# Side-chain replacements in an antibody against a YlmC/YmxH sporulation protein

The target was a sporulation protein of the YlmC/YmxH family from Amphibacillus marinus.

Target sequence: MLMITLSMLQAKEIVSIATGERMGNVIDLEIDVEKGLILEIIIANRSGLSGIFQKQGESIIPWSHIVTFGNDVILVK

The binder was an antibody Fv, numbered here sequentially along each chain.

Starting sequences: VH: EVQLQQSGPDLVKPGASVKISCKTSGYTSSLIMIHWVKQSHGKSLEWIGGIFIEYGEPSYNQKFKDKATMTVDKSSSTGYMELRSLTSEDSAVYYCTRIDVSKSDYTYFDYWGQGTLVTVSS VL: DIQMTQTTSSLSASLGDRVTITCSASQGIDKRLNWYQQKPDGTVKLLIYYASKLYSGVPSRFSGSGSGTDYSLTISNLEPEDIATYYCQQYSPDSWTFGGGTKLEIK

Folding the sequences together gives this model.
């Protein structure tokens, strides 16, 4: 597997495989510091996108929902 | 200009399978999804699913996940849909259509293929 | 699934008329609604997206409106090429569904 840096991760746009909607870019990560695992990615919501908001203007996507790392996109379920 | 060219009509027997193709051309984006839509005679349109051409990642309407299998050949920009275990309920016109994810923040089917008639004979 | 209802299945109108086709959702869809035209030969074209936005190249006599559960497509000056069946389509995250269609005929 290729390595990915944080800046490379943040440069990719999150896209839903179900709808093809562009959901935004990663702005933060939730990490399990004991296990060294990324648990979730946090993205800034785009206006008119997904109806699920954890915070005003943010969405939380589990790392396990990532399907594919593309050149310019991250595909999520 | 964008074109979606579908394979020709099929007459098939119950229990068999059919594979429909949708060749896409006239664009430069790598963020194209091919979607498939069923139209039964005298009935409305039903969404079957969609698949990214570049990445081959499909998403299915739950109603069709045991009936349809979508694949792609990215080198020829062609999508495929295989329908299996055919019955008379599968007789319909099947359209391919597309979403260009890079074109807009909004989701819509901007170009449609000409449709492929599938007839399942007894 | 969100059901989309076009209560008028067939509609007759005269050239030049203002025609309105309605579409109702079984629950709110937040303007995630598109309108498509299917000609008698089977050709399908996008007219309106996101409830009210006119797709590039579509004549300005077509317009869309609505919010929540109730949406409409309006043709302000009916022309002969507008003979077609019109479908609304919603694309909420769970599933995508179409209305049953409204067939428009010129009398």
């Amino acid at each position: 597997m290729l390595m990915i840096t944080l800046s490379m991760l943040q440069a990719k746009e999150i896209v839903s495989i179900a709808t093809g909607e562009r959901m935004g870019n990663v702005i933060d990560l939730e990490i399990d510091v004991e296990k060294g695992l990324i648990l979730e990615i946090i993205i800034a919501n785009r206006s008119g996108l997904s109806g699920i908001f954890q915070k005003q203007g943010e969405s939380i996507i589990p790392w396990s929902h990532i399907v594919t790392f593309g050149n310019d996109v991250i595909l999520v379920k | 200009e964008v074109q979606l060219q579908q394979s020709g009509p099929d007459l098939v027997k119950p229990g068999a399978s059919v594979k429909i193709s949708c060749k896409t051309s006239g664009y430069t984006s790598s963020l194209i999804m091919i979607h498939w839509v069923k139209q039964s005679h005298g009935k409305s349109l039903e969404w079957i699913g969609g698949i990214f051409i570049e990445y081959g990642e499909p998403s299915y309407n739950q109603k069709f996940k045991d009936k349809a299998t979508m694949t792609v050949d990215k080198s020829s920009s062609t999508g495929y849909m295989e329908l299996r275990s055919l019955t008379s309920e599968d007789s319909a016109v099947y359209y391919c259509t597309r979403i260009d994810v890079s074109k807009s923040d909004y989701t819509y089917f901007d170009y449609w293929g000409q449709g492929t008639l599938v007839t399942v004979s007894s | 699934d969100i059901q989309m209802t076009q209560t008028t299945s067939s509609l007759s109108a005269s050239l030049g008329d203002r025609v309105t086709i309605t579409c109702s959702a079984s629950q709110g869809i937040d303007k995630r609604l598109n309108w498509y035209q299917q000609k008698p030969d089977g050709t399908v074209k996008l007219l309106i997206y996101y409830a009210s936005k006119l797709y590039s190249g579509v004549p300005s006599r077509f317009s869309g409106s609505g919010s929540g559960t109730d949406y409409s497509l309006t043709i302000s000056n009916l022309e002969p090429e507008d003979i077609a069946t019109y479908y609304c389509q919603q694309y909420s995250p769970d599933s995508w569904t179409f209305g049953g269609g409204t067939k428009l005929e010129i009398k």

The target's site combined a largely hydrophobic patch (Ile17, Val67, Thr68, Val73 and Leu75) with a loop running through Ala18, Thr19 and Gly20 to the charged Glu21 and Arg22, and a further charge at Arg46. The antibody's CDR-H2 loop covered the patch, while CDR-H3 and the light chain met the loop and its charges.

All structures and binding effects described here were predicted by computation, not measured. Each mutant was built on and compared with the reference, the best design up to that point. Its replacements were carried forward only if it became the new reference.

## 1. Heavy-chain p.Glu57Asp

This CDR-H2 replacement left predicted affinity essentially unchanged. Glu57 had hydrogen-bonded to target Thr68 and rested against Val67 and Leu75. Aspartate, one methylene shorter, kept the bond and the Val67 contact while trading Leu75 for Ile17, apparently an even exchange.

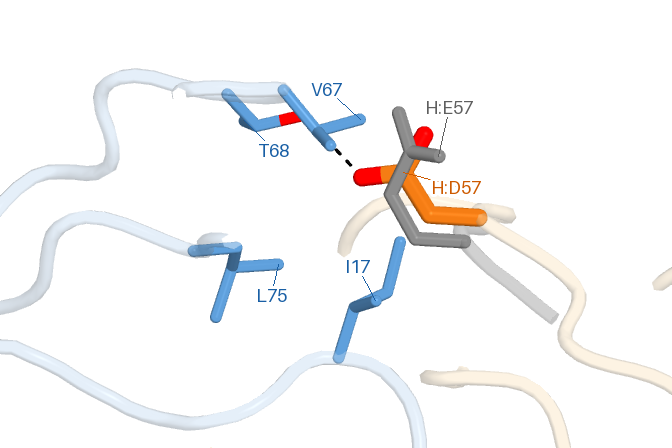
Heavy-chain p.Glu57Asp beside Ile17, Val67, Thr68 and Leu75, with the old side chain gray, the new one orange and target residues blue. These views use one predicted model apiece and draw its polar contacts as dashes; the discussion ignores those that don't recur across predictions.

## 2. Heavy-chain p.Leu31Thr and light-chain p.Arg32Tyr

Together, these replacements were predicted to weaken binding. Leu31 in CDR-H1 had touched target Val73, and Arg32 in CDR-L1 had formed a salt bridge with Glu21. The mutant could not be placed reliably on the target. Either the smaller hydrophobic surface or the missing charge might have been responsible.

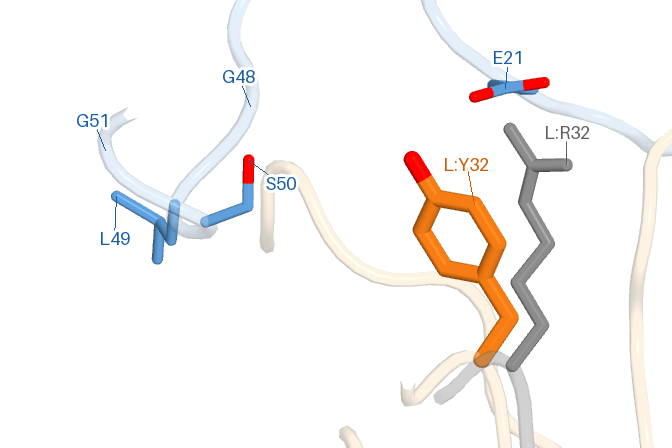
Light-chain p.Arg32Tyr near target Glu21, Gly48 and Leu49.

## 3. Heavy-chain p.Pro58Ser

The modelled interface improved, and this mutant became the reference. Proline and serine both only grazed target Ile17, but their CDR-H2 neighbours gained contacts: Glu57 with Ile17 and Thr68, and Ser59 with Ile17. Removing proline's ring may have freed the backbone to settle closer to the patch.

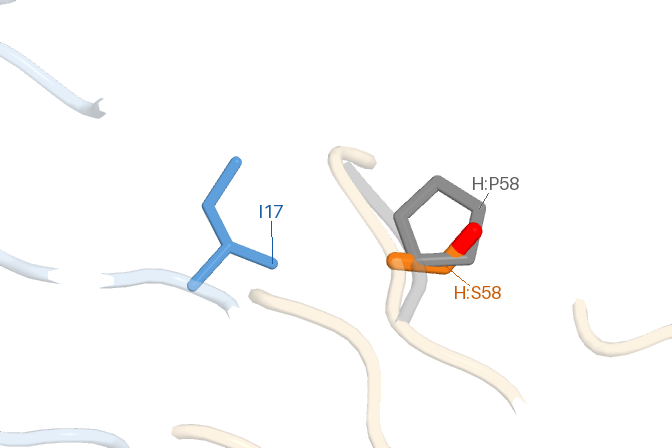
Heavy-chain p.Pro58Ser beside target Ile17.

## 4. Heavy-chain p.Tyr55Arg

Predicted affinity decreased sharply. The CDR-H2 tyrosine had lain across target Thr68, Gly70, Val73 and Leu75, whereas the arginine mutant had no dependable docked position. A long, flexible, positive side chain was probably a poor match for this uncharged surface.

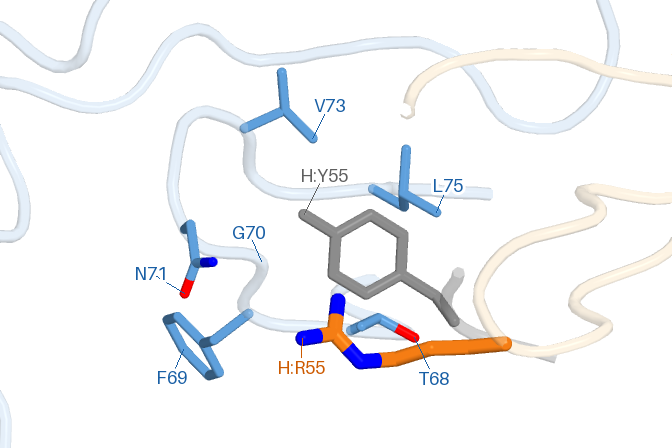
Heavy-chain p.Tyr55Arg near target Thr68, Gly70, Val73 and Leu75.

## 5. Heavy-chain p.Asp105Arg and light-chain p.Pro93Ala

With this pair, the modelled interface deteriorated. Asp105 in CDR-H3 had formed salt bridges with target Arg22 and Arg46, while arginine put a like charge beside Arg46. In CDR-L3, alanine lost proline's contact with Thr19. Hydrogen bonds from heavy-chain Val101 to Arg22 and light-chain Trp96 to Ala18 also disappeared. Repulsion was a plausible cause, though neither replacement was isolated.

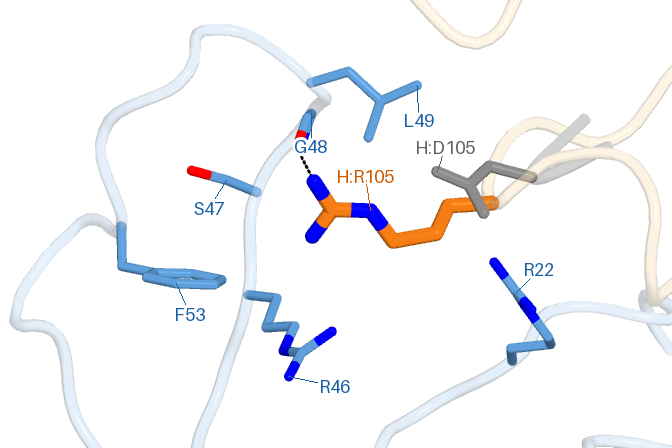
Heavy-chain p.Asp105Arg near target Arg22 and Arg46.

## 6. Heavy-chain p.Glu57Asp and p.Ile99Val

This combination was predicted to strengthen binding and became the reference. Asp57 kept the bond to target Thr68 and contacts with Val67 and Leu75, but packed less widely than glutamate. Neither residue at CDR-H3 position 99 steadily touched the target.

Elsewhere, heavy-chain Thr107 gained a hydrogen bond to the Gly20 backbone, while Val101 lost its bond to Arg22 and Ser59 left Ile17. Valine might have helped CDR-H3 settle differently, but aspartate had not been tested alone alongside Ser58, so the credit could not be divided.

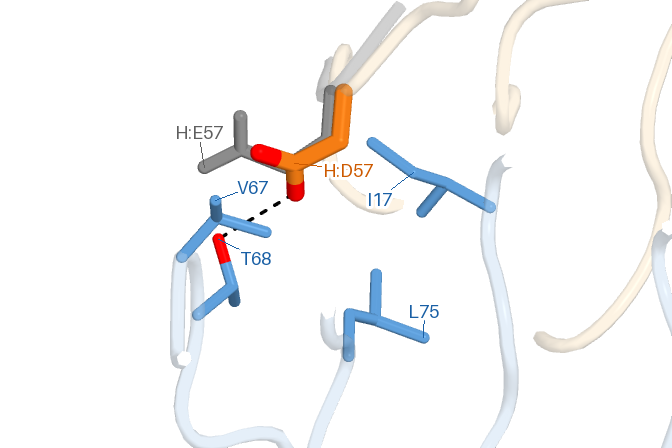
Heavy-chain p.Glu57Asp among target Ile17, Val67, Thr68 and Leu75.

## 7. Heavy-chain p.Asp57Met

Methionine decreased predicted affinity. It packed against target Val67, Thr68 and Leu75 but lost aspartate's hydrogen bond to Thr68. Even beside a hydrophobic patch, nonpolar contact seemed unable to make up for the carboxylate.

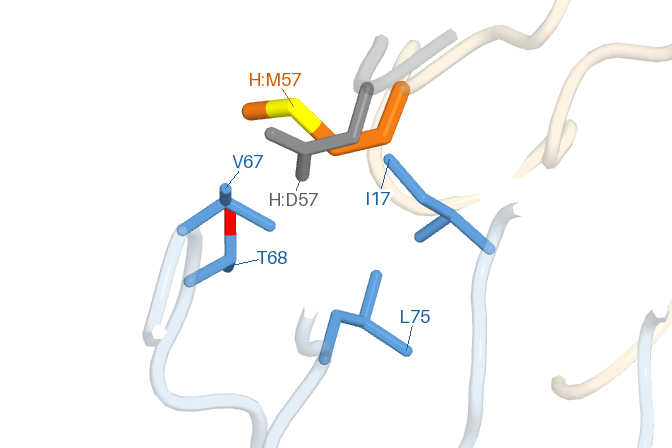
Heavy-chain p.Asp57Met beside target Val67, Thr68 and Leu75.

## 8. Heavy-chain p.Asp57Gln

Glutamine was predicted to weaken binding. It retained both the bond to target Thr68 and the packing on Val67 and Leu75, so the contacts did not explain the loss. A charged carboxylate may have accepted the hydrogen bond better than a neutral amide.

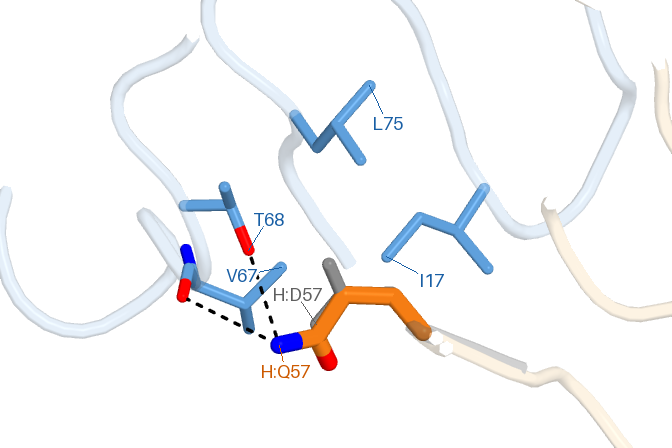
Heavy-chain p.Asp57Gln beside target Val67, Thr68 and Leu75.

## 9. Light-chain p.Pro93Val

The modelled interface deteriorated with valine here. Proline had sat against target Thr19, whereas valine only brushed Ala18 and Thr19, and heavy-chain Thr107 lost its bond to Gly20. Proline's rigidity may have helped shape CDR-L3.

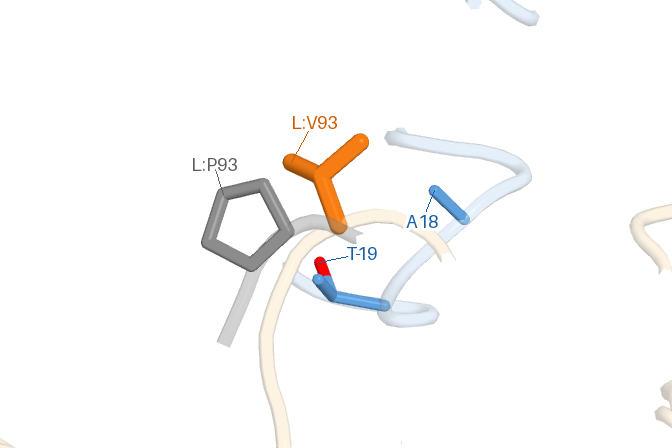
Light-chain p.Pro93Val beside target Ala18 and Thr19.

## 10. Heavy-chain p.Tyr55Phe and light-chain p.Tyr91Leu

Predicted affinity decreased for this double mutant. Phe55 covered the same target residues as tyrosine, but Leu91 in CDR-L3 lost its predecessor's contact with Glu21. Light-chain Pro93 left Thr19, and the bonds from light-chain Trp96 to Ala18 and heavy-chain Thr107 to Gly20 broke, although heavy-chain Val101 regained its bond to Arg22. The losses clustered around the target's loop, suggesting position 91 as a cause without establishing it.

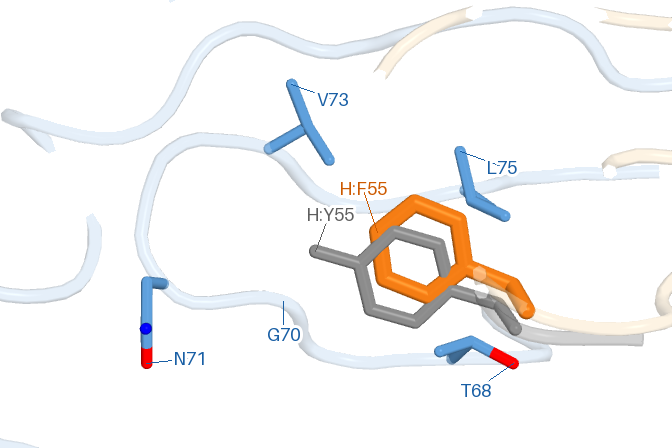
Heavy-chain p.Tyr55Phe over target Thr68, Gly70, Val73 and Leu75.

## 11. Heavy-chain p.Asp57Gly

Glycine was predicted to weaken binding greatly. The bond to target Thr68 and the packing on Val67 and Leu75 vanished, leaving a faint touch on Ile17. Heavy-chain Ser59 reached Ile17, but Thr107 lost its bond to Gly20. Losing polar and nonpolar contacts together probably explained why glycine fared worse than methionine.

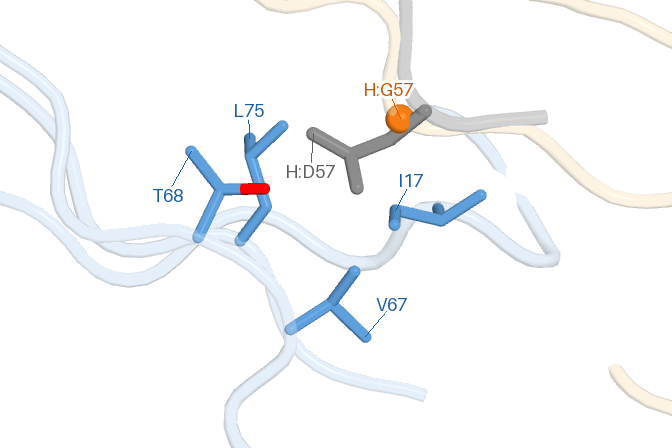
Heavy-chain p.Asp57Gly near target Ile17, Val67, Thr68 and Leu75.

## 12. Light-chain p.Trp96Val

Predicted affinity increased, making this mutant the reference. The CDR-L3 tryptophan had packed on target Ala18 and Thr19 and hydrogen-bonded to the Ala18 backbone, whereas valine scarcely reached Thr19. Light-chain Pro93 also left Thr19, and heavy-chain Thr107 lost its bonds to the Thr19 and Gly20 backbone.

In exchange, heavy-chain framework residue Trp47 met Ala18, and Ser59 met Ile17 and Ala18. Removing the bulky indole may have let the target's loop sit closer to the heavy chain, a fit that apparently outweighed the lost bonds.

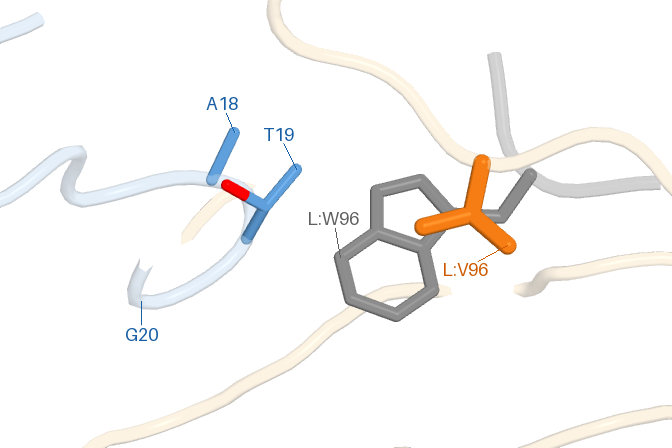
Light-chain p.Trp96Val beside target Ala18, Thr19 and Gly20.

## 13. Heavy-chain p.Ser58Thr and light-chain p.Asp94Tyr

The modelled interface held about steady. Threonine, like serine, only skimmed target Ile17. In CDR-L3, Asp94 had lightly touched Ser16, Ala18 and Thr19, while tyrosine reached Met23. That new hydrophobic contact brought the pair no evident benefit.

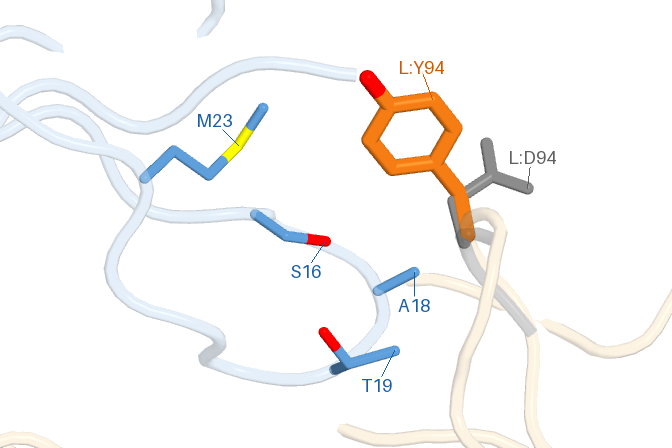
Light-chain p.Asp94Tyr near target Ser16, Ala18, Thr19 and Met23.

## 14. Heavy-chain p.Val101Tyr and light-chain p.Tyr50Phe

These replacements caused a large decrease in predicted affinity. Val101 in CDR-H3 had nestled among target Val15, Gly20 and Arg22, and Tyr50 in CDR-L2 had rested on Gly48. No trustworthy arrangement emerged for the mutant complex. Crowding by a ring at position 101 seemed likely, but the missing hydroxyl at position 50 could also have mattered.

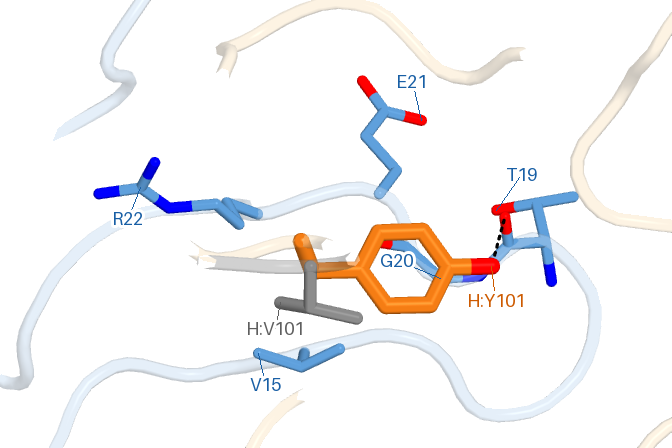
Heavy-chain p.Val101Tyr near target Val15, Gly20 and Arg22.

## 15. Heavy-chain p.Tyr55Glu and p.Val101Ile

Predicted affinity stayed about the same. Glu55 kept only target Leu75, giving up tyrosine's other packing and its bond to the Asn71 backbone. Ile101 touched the same residues as valine. Heavy-chain Asp57 gained packing on Thr68, while Leu31 left Val73 and Ser59 left Ile17.

The contacts did not account for such a mild result. Isoleucine may have compensated, or position 55 may have tolerated a negative charge better than a positive one.

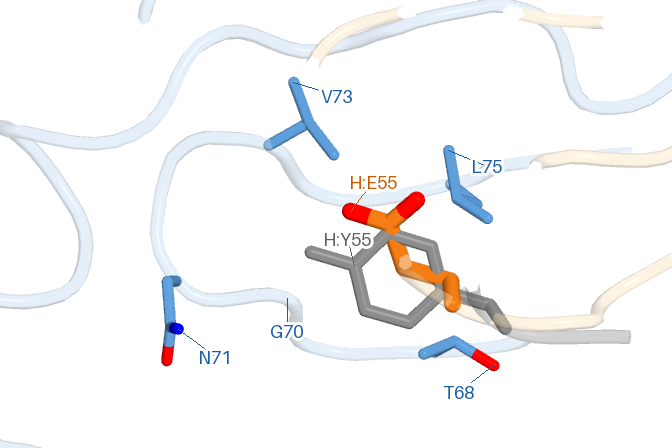
Heavy-chain p.Tyr55Glu near target Thr68, Asn71, Val73 and Leu75.

## 16. Heavy-chain p.Asp57Glu and p.Thr107Ile

This pair was predicted to weaken binding. Asp57 had by then packed on target Ile17 and Leu75; glutamate added Val67 and Thr68 and preserved the hydrogen bond. Ile107 in CDR-H3 pressed on Thr19, Gly20 and Glu21, which threonine had only grazed. However, heavy-chain Trp47 lost Ala18, and light-chain Tyr91 lost Thr19 and Glu21. The added bulk at either position may have unseated the target's loop.

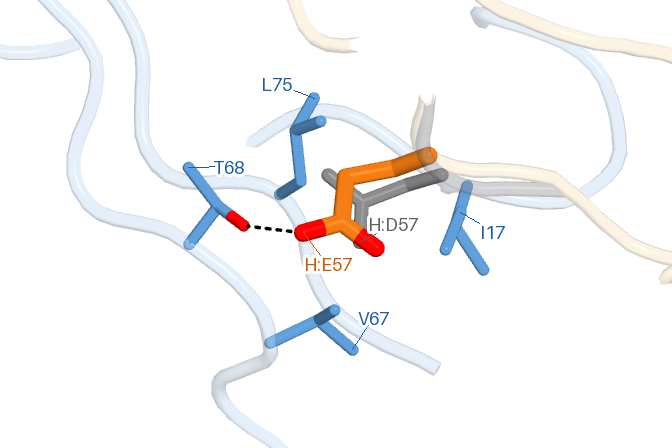
Heavy-chain p.Asp57Glu among target Ile17, Val67, Thr68 and Leu75.

## 17. Heavy-chain p.Asp105Thr

Threonine made little difference to predicted affinity. The salt bridges with target Arg22 and Arg46 gave way to glancing contacts, and light-chain Tyr91 lost Thr19. Those bridges apparently contributed little overall, perhaps because pairing charges also means stripping water from them.

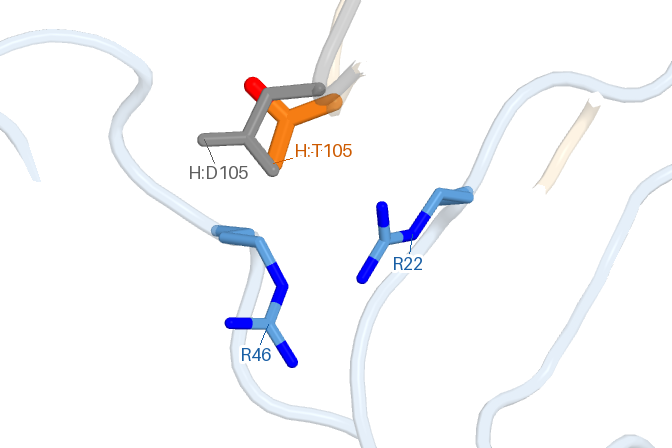
Heavy-chain p.Asp105Thr beside target Arg22 and Arg46.

## 18. Heavy-chain p.Asp57Tyr

With tyrosine, the modelled interface deteriorated. The ring packed on target Ile17, Val67 and Thr68 but lost Leu75 and the Thr68 hydrogen bond. Nearby Tyr55 lost its Thr68 contact and Asn71 bond, and light-chain Tyr91 left Thr19. The ring probably disturbed its neighbour as well as removing a favourable acid.

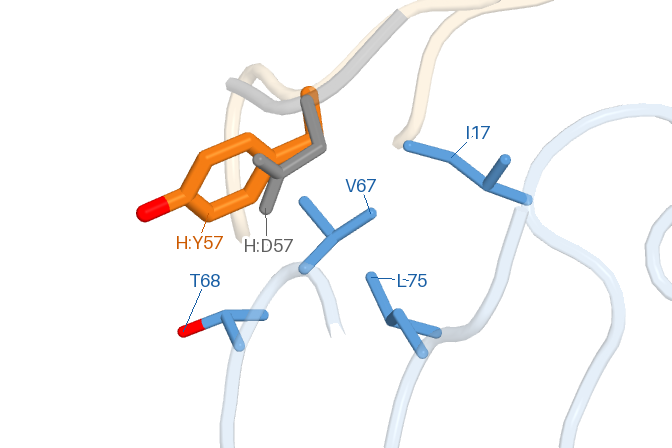
Heavy-chain p.Asp57Tyr beside target Ile17, Val67 and Thr68.

## What the predictions favored for this target

The best design was mutant 12, carrying heavy-chain p.Glu57Asp, p.Pro58Ser and p.Ile99Val with light-chain p.Trp96Val. Its interface was modelled with confidence, and its predicted affinity was far higher than the starting antibody's.

Final sequences: VH: EVQLQQSGPDLVKPGASVKISCKTSGYTSSLIMIHWVKQSHGKSLEWIGGIFIEYGDSSYNQKFKDKATMTVDKSSSTGYMELRSLTSEDSAVYYCTRVDVSKSDYTYFDYWGQGTLVTVSS VL: DIQMTQTTSSLSASLGDRVTITCSASQGIDKRLNWYQQKPDGTVKLLIYYASKLYSGVPSRFSGSGSGTDYSLTISNLEPEDIATYYCQQYSPDSVTFGGGTKLEIK

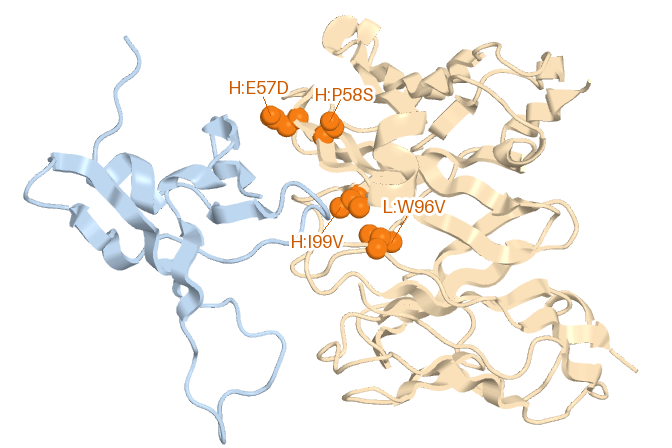
The final complex, with the target pale blue, the antibody pale orange and side chains that differ from the start as orange spheres.

On the hydrophobic patch, the predictions favored an acid at heavy-chain 57 bonding to target Thr68, over Met, Gln, Tyr and especially Gly. Around it, heavy-chain Leu31, Phe52 and Tyr55 supplied nonpolar cover, and serine was preferred to proline at 58. Arginine at 55 was strongly disfavored, although glutamate passed alongside Ile101.

The target's Ala18 to Arg22 loop appeared to need room. The models favored valine over tryptophan at light-chain 96, with heavy-chain Trp47 and Ser59 meeting Ala18, and retained light-chain Pro93 and Tyr91. Valine or isoleucine fitted at heavy-chain 101. Tyrosine there and isoleucine at heavy-chain 107 looked risky, though both were tested only in pairs.

Among the charges, light-chain Arg32 stayed opposite target Glu21, while heavy-chain 105 accepted aspartate or neutral threonine near Arg22 and Arg46. On the evidence of a double mutant, the predictions favored keeping positive charge away from those target arginines.